The target was an Spx/MgsR family transcriptional regulator from Bacillota, with the sequence: MKALLIGYKSCSTCKKTEKFLEEKKIDYKFQDVKEEKPEKDQIKDLYEKSGLEIKKFFNTSGQIYRKLNLKDKLKDMTEDEKLDLLASDGMLLKRPILVYGDDVVVGRLNIEKYFEK

The starting design was a 92-residue minibinder: QNLFKDPKLRDHVLDFFADELSDEPEEMEKLLSGGDKLYDKFIDDNWDELKKSVKEAGFKDYKDQDRNKEELKKEIREELKILVKEQLELYQ

This is the structural model for those sequences.
């Protein structure tokens, strides 16, 4: 079974997750958010499969998130508007994201826990 | 050249350090409590990797980073203080 790891290739947390998957001999493909920007349909599928609140998909530490003042604005947006926003710039998407079978796991520590059980 | 004369480079540098702290709440709490010296050490410890990241992203002025390091560290430190405080408020 082949995993999909979505992230940013210059992100150290994404690089650490790749090394973790390689050490565990997990077959995976890397999708870079700038080179292969996730489109709205892909992001919607990730969100629906994850069972997580949509806010967990935002990269809240990123400069674009801070510059757009999303901390104050997200509460006034619909779910569809949030998906549009996440699709508008891959740097807004929280990273890394693992897709493995039917499971969607967000964040390096959660991904590591997923495979250690 | 000063890294922060180019807004795109500034964003890249700040995103680099933000990514390094991502999912590291213990390190963020240490920084928040430790003040300027701990931020400076964190920046220094990651300076060589920052330079690699800047070069990989295609920025030309990475060669002058060491010449302007202390001025750049001051700006990076102040932005990281804001980031760390905001991120720790999100952890519950």
């Amino acid at each position: 079974m082949k995993a999909l790891l979505i992230g940013y290739k210059s992100c150290s947390t994404c690089k650490k997750t790749e090394k973790f998957l390689e050490e565990k001999k997990i077959d995976y493909k890397f999708q870079d958010v700038k080179e292969e920007k996730p489109e709205k349909d892909q992001i919607k599928d990730l969100y629906e499969k994850s069972g997580l609140e949509i806010k967990k998909f935002f990269n809240t530490s990123g400069q674009i998130y801070r510059k757009l003042n999303l901390k104050d604005k997200l509460k006034d947006m619909t779910e569809d508007e949030k998906l549009d926003l996440l699709a508008s710039d891959g740097m807004l998407l929280k990273r890394p994201i693992l897709v493995y079978g039917d499971d969607v796991v967000v964040g390096r520590l959660n991904i590591e826990k997923y495979f250690e059980k | 050249q000063n890294l922060f004369k180019d807004p795109k480079l500034r964003d890249h540098v700040l995103d680099f350090f933000a990514d390094e702290l991502s999912d590291e709440p213990e390190e963020m709490e240490k920084l928040l409590s430790g003040g300027d010296k701990l931020y400076d050490k964190f920046i220094d410890d990651n300076w060589d990797e920052l330079k690699k990241s800047v070069k990989e992203a295609g920025f030309k002025d990475y060669k002058d980073q060491d010449r302007n390091k202390e001025e750049l560290k001051k700006e990076i430190r102040e932005e990281l203080k804001i980031l760390v405080k905001e991120q720790l408020e999100l952890y519950q």

The site on the target was polar and rich in basic residues. It comprised the stretch from Ser10 to Lys16, the loop and helix from Thr60 to Lys71, and Lys94, Arg95, Arg108 and Leu109. The binder approached it with helices 1, 3 and 4 and the loop after helix 1.

All structures and effects on binding described here came from computation, not experiment. Each step mutated the parent, the best design up to that point. Mutations are always in the binder, and the contact partners named are the target's.

## Step 1: positions 3 and 53

Lysine in place of Leu3 and threonine in place of Ser53 were examined first. Predicted binding was enhanced, and the variant became the parent. In helix 3, threonine packed against target Ser10, which serine had only grazed, and binder Glu49 gained a salt bridge to Lys15. Position 3 made no lasting contact, so threonine's extra methyl group was the likelier contributor.

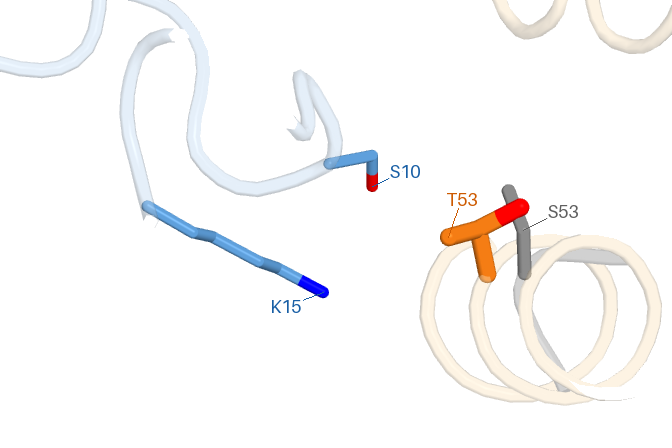
Threonine in place of Ser53 near Ser10 and Lys15, with the old side chain gray, the new one orange and target residues blue. These views use one predicted model apiece and draw its polar contacts as dashes; some don't hold up in repeat predictions, and the text doesn't count them.

## Step 2: positions 10, 11 and 19

Helix 1 received threonine in place of Arg10, leucine in place of Asp11 and isoleucine in place of Asp19, and predicted affinity fell sharply. No reliable complex was modelled. The aspartates had paired with target Lys67 and Arg95, respectively, which hydrocarbon side chains cannot do.

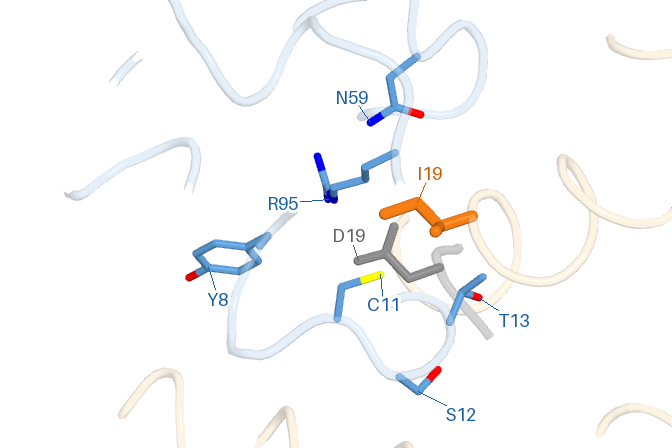
Isoleucine in place of Asp19, with target Cys11, Thr13 and Arg95.

## Step 3: positions 15, 56 and 87

Relative to the parent, glutamate in place of Asp15, lysine in place of Glu56 and methionine in place of Gln87 were predicted to bind far worse. The binder's placement became uncertain. Asp15 had hydrogen-bonded to the target's Gln63 backbone, Glu56 had paired with Lys15, and Gln87 had hydrogen-bonded to Thr60. Added length, reversed charge or lost polarity could each have been responsible.

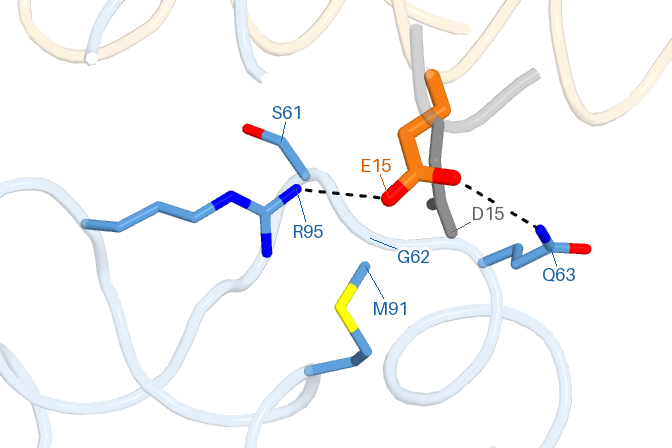
Glutamate in place of Asp15, with target Ser61, Gly62 and Gln63.

## Step 4: positions 19 and 22

Leucine in place of Asp19 and glutamine in place of Ser22 were tried; modelled binding dropped steeply. No dependable pose emerged. Ser22 had hydrogen-bonded to target Lys94, but the feature shared with step 2 was a hydrophobic residue at 19, suggesting that Arg95 needed its acidic partner.

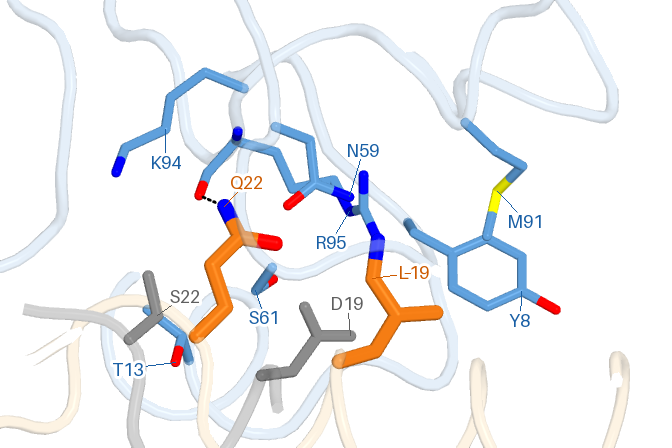
Leucine in place of Asp19 and glutamine in place of Ser22, with target Thr13, Lys94 and Arg95.

## Step 5: positions 23 and 82

Serine in place of Asp23, with tryptophan in place of Ile82, was predicted to be worse. The loop gained a hydrogen bond to target Thr13 but lost both the Asp23 salt bridge and the Ser22 hydrogen bond to Lys94. Tryptophan packed against Arg66, while binder Glu86 switched from Arg66 to Lys71. The new contacts apparently did not compensate for releasing Lys94.

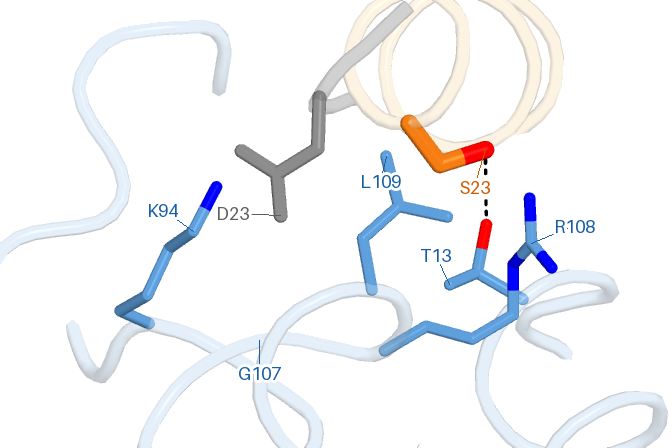
Serine in place of Asp23, with target Thr13 and Lys94.

## Step 6: positions 18, 24 and 25

For glycine in place of Ala18, arginine in place of Glu24 and leucine in place of Pro25, predicted binding was up, making this the parent. Alanine had rested against target Ser61; glycine hydrogen-bonded to it through the backbone, and binder Gln87 gained packing on Thr60. Removing the methyl group plausibly let helix 1 approach more closely. The Glu24 salt bridge to Arg108 was lost, and neither Arg24 nor Leu25 held a contact.

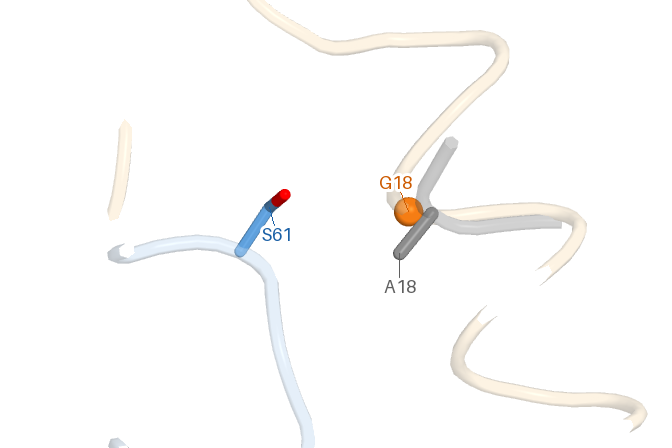
Glycine in place of Ala18, beside target Ser61.

## Step 7: positions 14, 16, 49 and 83

Isoleucine in place of Leu14, isoleucine in place of Phe16, arginine in place of Glu49 and phenylalanine in place of Leu83 were examined together. Predicted binding was greatly diminished, and the pose was unreliable. Arginine put a positive charge where glutamate had paired with target Lys15. Reshaping the leucines that lay against Gln63 and Ser61 may also have spoiled the fit.

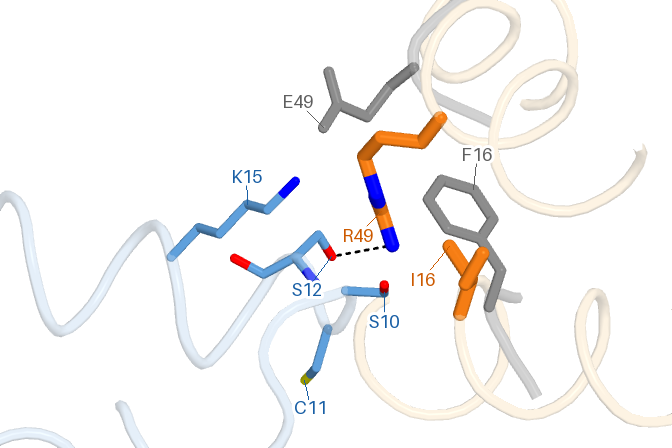
Arginine in place of Glu49 and isoleucine in place of Phe16, with target Ser12 and Lys15.

## Step 8: positions 16, 20, 53 and 65

With tyrosine in place of Phe16, glutamine in place of Glu20, asparagine in place of Thr53 and leucine in place of Gln65, predicted affinity rose, and all were carried forward. Tyrosine packed on target Ser12, which phenylalanine had only brushed. Asparagine, whose amide both donates and accepts hydrogen bonds, engaged Ser12 and the Ser10 backbone.

Gln20 gave up glutamate's bonds to Ser12 and Lys16, but binder Glu49 moved from Lys15 to Lys16. Binder Ile82 settled against Arg66, while Arg24 came near the like-charged Arg108. Position 65 stayed outside the interface.

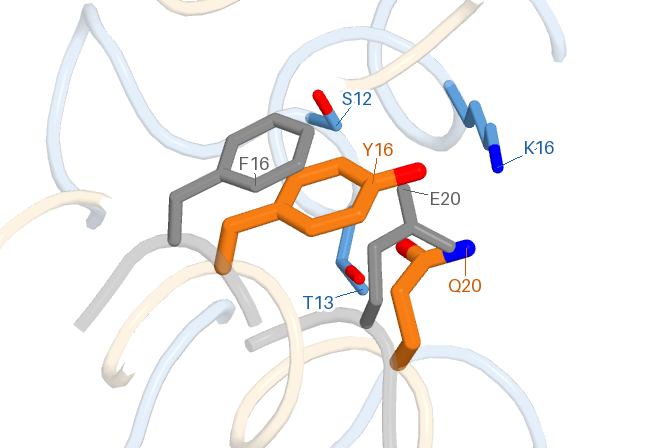
Glutamine in place of Glu20 and tyrosine in place of Phe16, with target Ser12, Thr13 and Lys16.

## Step 9: positions 49, 57 and 89

Against the new parent, asparagine in place of Glu49, aspartate in place of Ala57 and leucine in place of Glu89 were predicted to bind much less well. Aspartate gained a hydrogen bond to target Ser10, and position 89 lost only a marginal contact with Lys71. The clearest loss was the Glu49 salt bridge to Lys16.

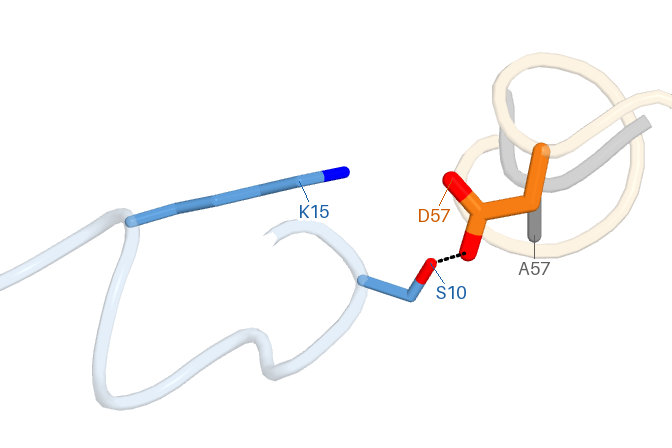
Aspartate in place of Ala57, with target Ser10 and Lys15.

## Step 10: positions 23 and 53

Glutamate in place of Asp23 and phenylalanine in place of Asn53 were tried; modelled binding dropped markedly. Glutamate preserved the salt bridge to target Lys94. Suspicion therefore fell on phenylalanine, whose ring could not replace asparagine's hydrogen bonds to Ser10 and Ser12.

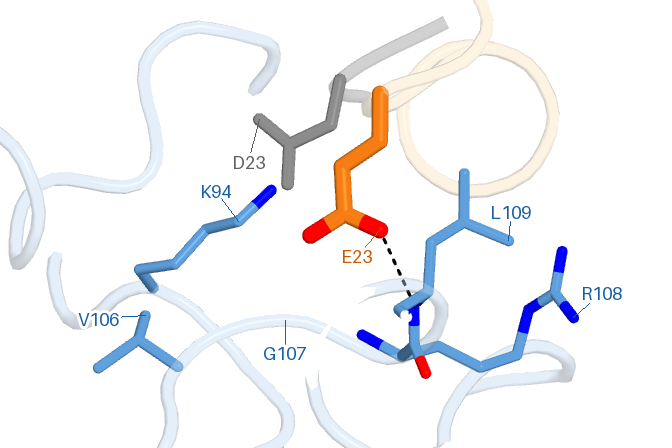
Glutamate in place of Asp23, with target Lys94 and Arg108.

## Step 11: positions 53 and 82

Threonine in place of Asn53, with valine in place of Ile82, was judged worse by the prediction. Threonine only skimmed target Ser10 and Ser12, and the shorter valine scarcely reached Arg66. Binder Gln20 gained a hydrogen bond to Lys16, apparently too little to offset these losses.

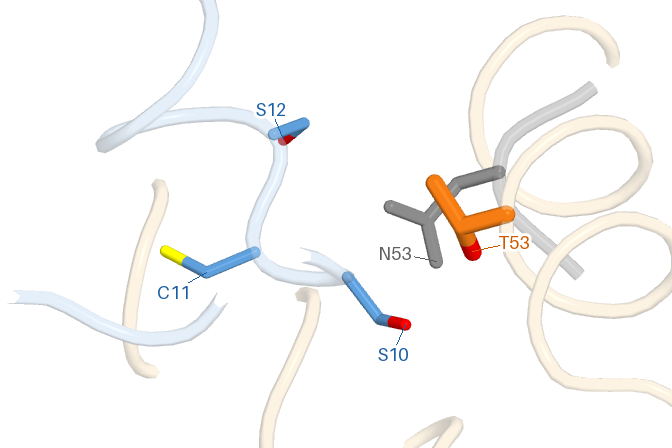
Threonine in place of Asn53, with target Ser10, Cys11 and Ser12.

## Step 12: positions 49 and 79

For proline in place of Glu49 and tyrosine in place of Glu79, predicted binding was far down. The salt bridges to target Lys16 and Arg66 disappeared, and proline may have distorted helix 3. Tyrosine hydrogen-bonded to Gln63 and the Ser61 backbone, but binder Tyr16, Ile82 and Gln87 all lost packing.

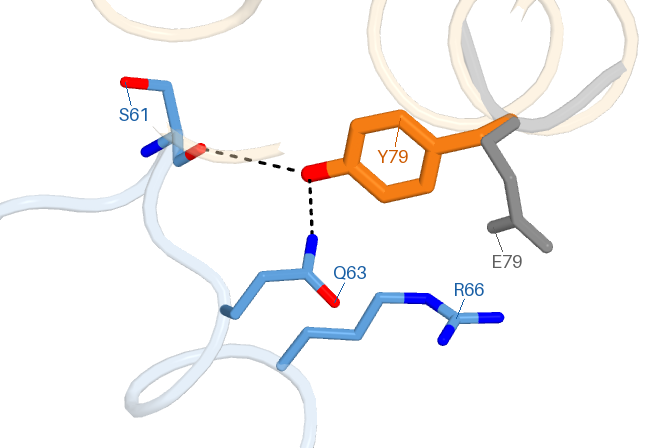
Tyrosine in place of Glu79, with target Ser61, Gln63 and Arg66.

## Step 13: positions 11, 49, 56 and 87

This step examined glutamate in place of Asp11, asparagine in place of both Glu49 and Glu56, and aspartate in place of Gln87. Predicted binding was severely diminished. Glu11 retained target Lys67, but the neutral asparagines released Lys16 and Lys15, a likely cost. Asp87 hydrogen-bonded to Thr60 and Ser61, yet no longer to the Thr60 backbone. Binder Tyr16 and Gly18 also lost their contacts.

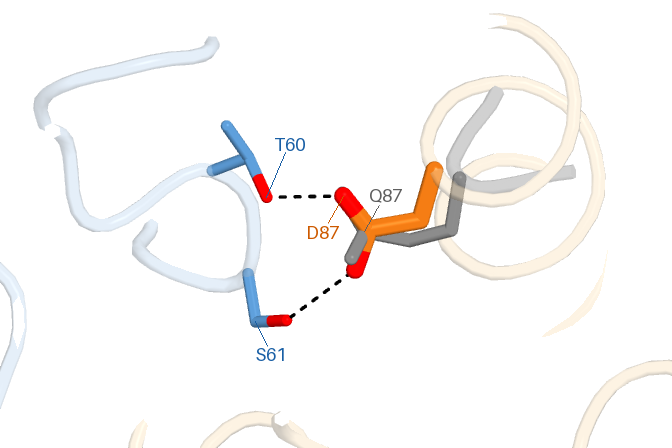
Aspartate in place of Gln87, with target Thr60 and Ser61.

## Step 14: positions 19 and 23

Asparagine in place of Asp19 and tyrosine in place of Asp23 lowered predicted affinity greatly. Asparagine, similar in size but uncharged, merely brushed target Cys11, Thr13 and Arg95. Tyrosine lay against Lys94 without offering a countercharge. Both salt bridges were thus lost, along with the binder's Gly18 hydrogen bond.

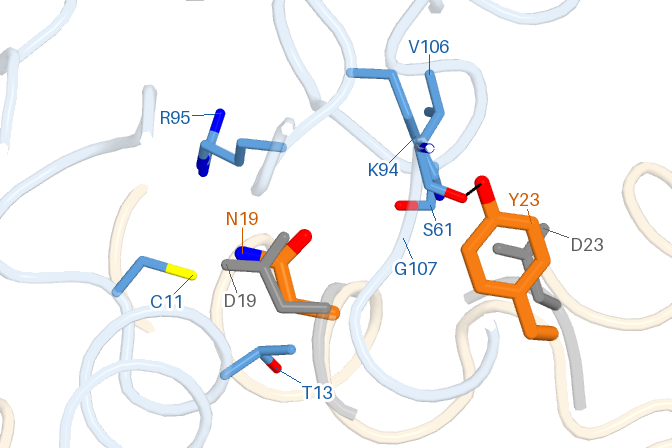
Asparagine in place of Asp19 and tyrosine in place of Asp23, with target Cys11, Lys94 and Arg95.

## Step 15: positions 19, 53 and 86

Relative to the parent, asparagine in place of Asp19, methionine in place of Asn53 and leucine in place of Glu86 were expected to bind far worse. Asn19 hydrogen-bonded to target Thr13 but left Arg95, and the binder's Gly18 bond again vanished. Methionine packed on Ser12 and Lys15, and leucine on Tyr65 and Lys71. Packing seemed a poor substitute for the Asn53 hydrogen bonds and the Glu86 salt bridge to Lys71.

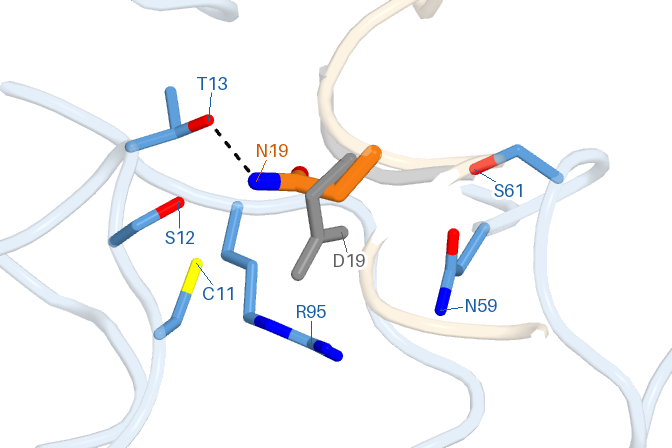
Asparagine in place of Asp19, with target Cys11, Thr13 and Arg95.

## Step 16: positions 6, 19, 24 and 82

Asparagine in place of Asp6, glutamate in place of Asp19, valine in place of Arg24 and glutamate in place of Ile82 were tried; modelled binding dropped. Glu19 kept target Arg95, perhaps explaining a milder decline than with uncharged replacements, but hydrogen-bonded to Ser12 instead of Thr13. The binder's Gly18 bond was lost. Valine removed the like charge near Arg108, yet packing on Leu109 and Arg66 loosened. Position 6 remained distant.

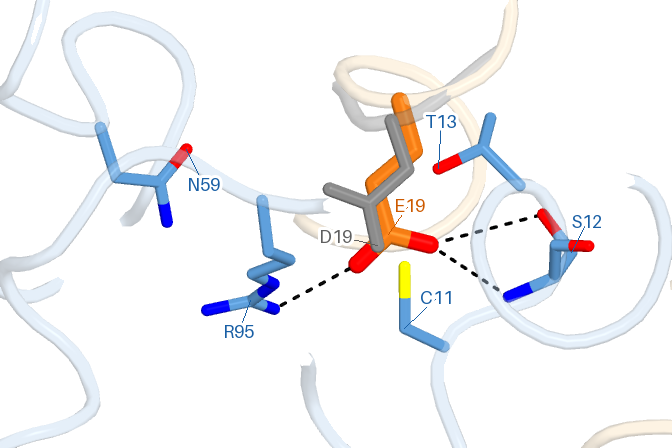
Glutamate in place of Asp19, with target Ser12, Thr13 and Arg95.

## Step 17: positions 15 and 56

Arginine in place of Asp15, with serine in place of Glu56, was predicted to be far worse. No trustworthy pose was found. Arginine brought bulk and positive charge to the close contact with target Gln63, while serine could not form a salt bridge with Lys15. As in step 3, both positions changed, so their effects were inseparable.

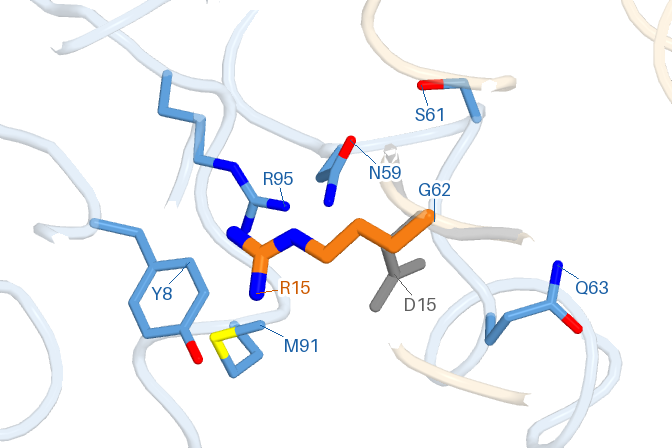
Arginine in place of Asp15, laid onto the parent's pose, with target Ser61, Gln63 and Arg95.

## Step 18: positions 11 and 53

For threonine in place of Asp11 and glutamine in place of Asn53, predicted binding was down. Threonine still packed on target Gln63 but lost the salt bridge to Lys67. The longer amide kept the Ser10 backbone bond but missed Ser12. Binder Tyr16, Glu49 and Ile82 also lost contacts, suggesting a wider shift.

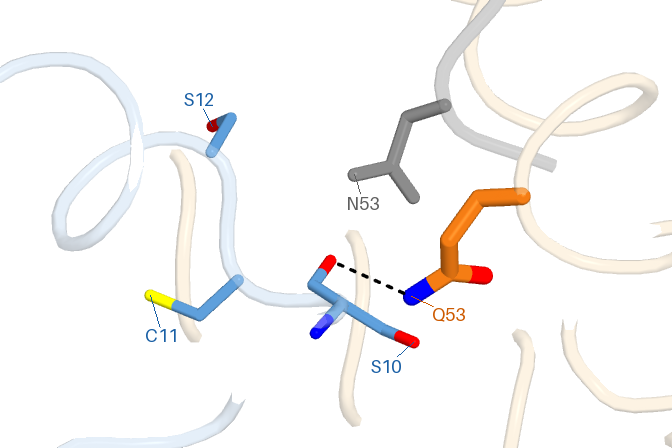
Glutamine in place of Asn53, with target Ser10, Cys11 and Ser12.

## Step 19: positions 16, 18 and 20

Phenylalanine in place of Tyr16, alanine in place of Gly18 and glutamate in place of Gln20 restored starting residues. Predicted binding was diminished. Glu20 regained target Ser12 and Lys16, but binder Glu49 lost Lys16, as though the acids competed. Phenylalanine left Ser12, and alanine traded the Ser61 hydrogen bond for packing. The result supported the parent's three residues only as a group.

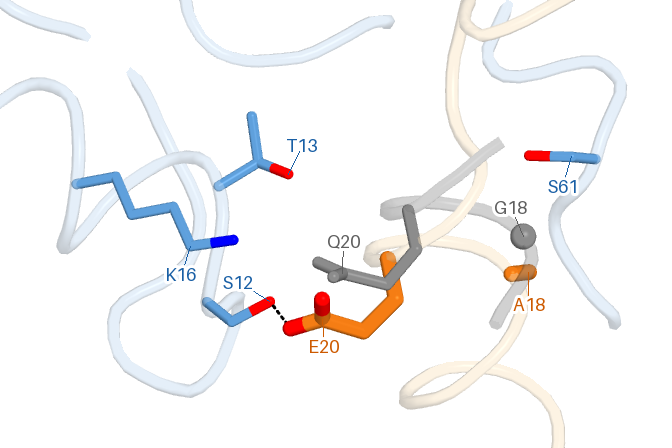
Glutamate in place of Gln20 and alanine in place of Gly18, with target Ser12, Lys16 and Ser61.

## The final design and the target's preferences

The best design came from step 8 and retained the mutations of steps 1 and 6, except that asparagine superseded Thr53. It had a confidently modelled interface and was predicted to bind far better than the start. Its sequence was: QNKFKDPKLRDHVLDYFGDQLSDRLEEMEKLLSGGDKLYDKFIDDNWDELKKNVKEAGFKDYKDLDRNKEELKKEIREELKILVKEQLELYQ

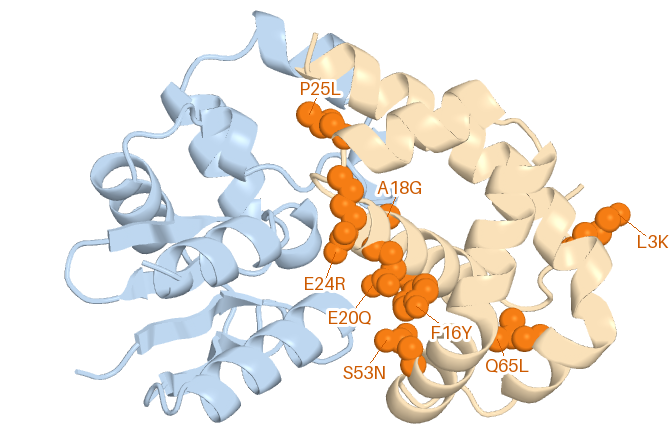
The final complex, with the target pale blue, the binder pale orange and side chains differing from the start as orange spheres.

The predictions favored acidic binder residues facing the target's basic ones: Asp19 with Arg95, Asp23 with Lys94, Glu49 with Lys16, Glu56 with Lys15, Asp11 with Lys67, Glu79 with Arg66 and Glu86 with Lys71. Support was most repeated at positions 19 and 49, although mutations always came in groups.

They also favored closely fitted hydrogen bonds, from binder Asn53 to Ser10 and Ser12, Asp15 to Gln63, Gln87 to Thr60, and the Gly18 backbone to Ser61. Binder Leu14, Tyr16, Ile82, Leu83 and Leu90 supplied the accompanying packing. The changes to avoid, on these predictions, were neutralizing or reversing the paired acids, altering the length of the fitted polar residues, and exchanging polar contacts for hydrophobic bulk.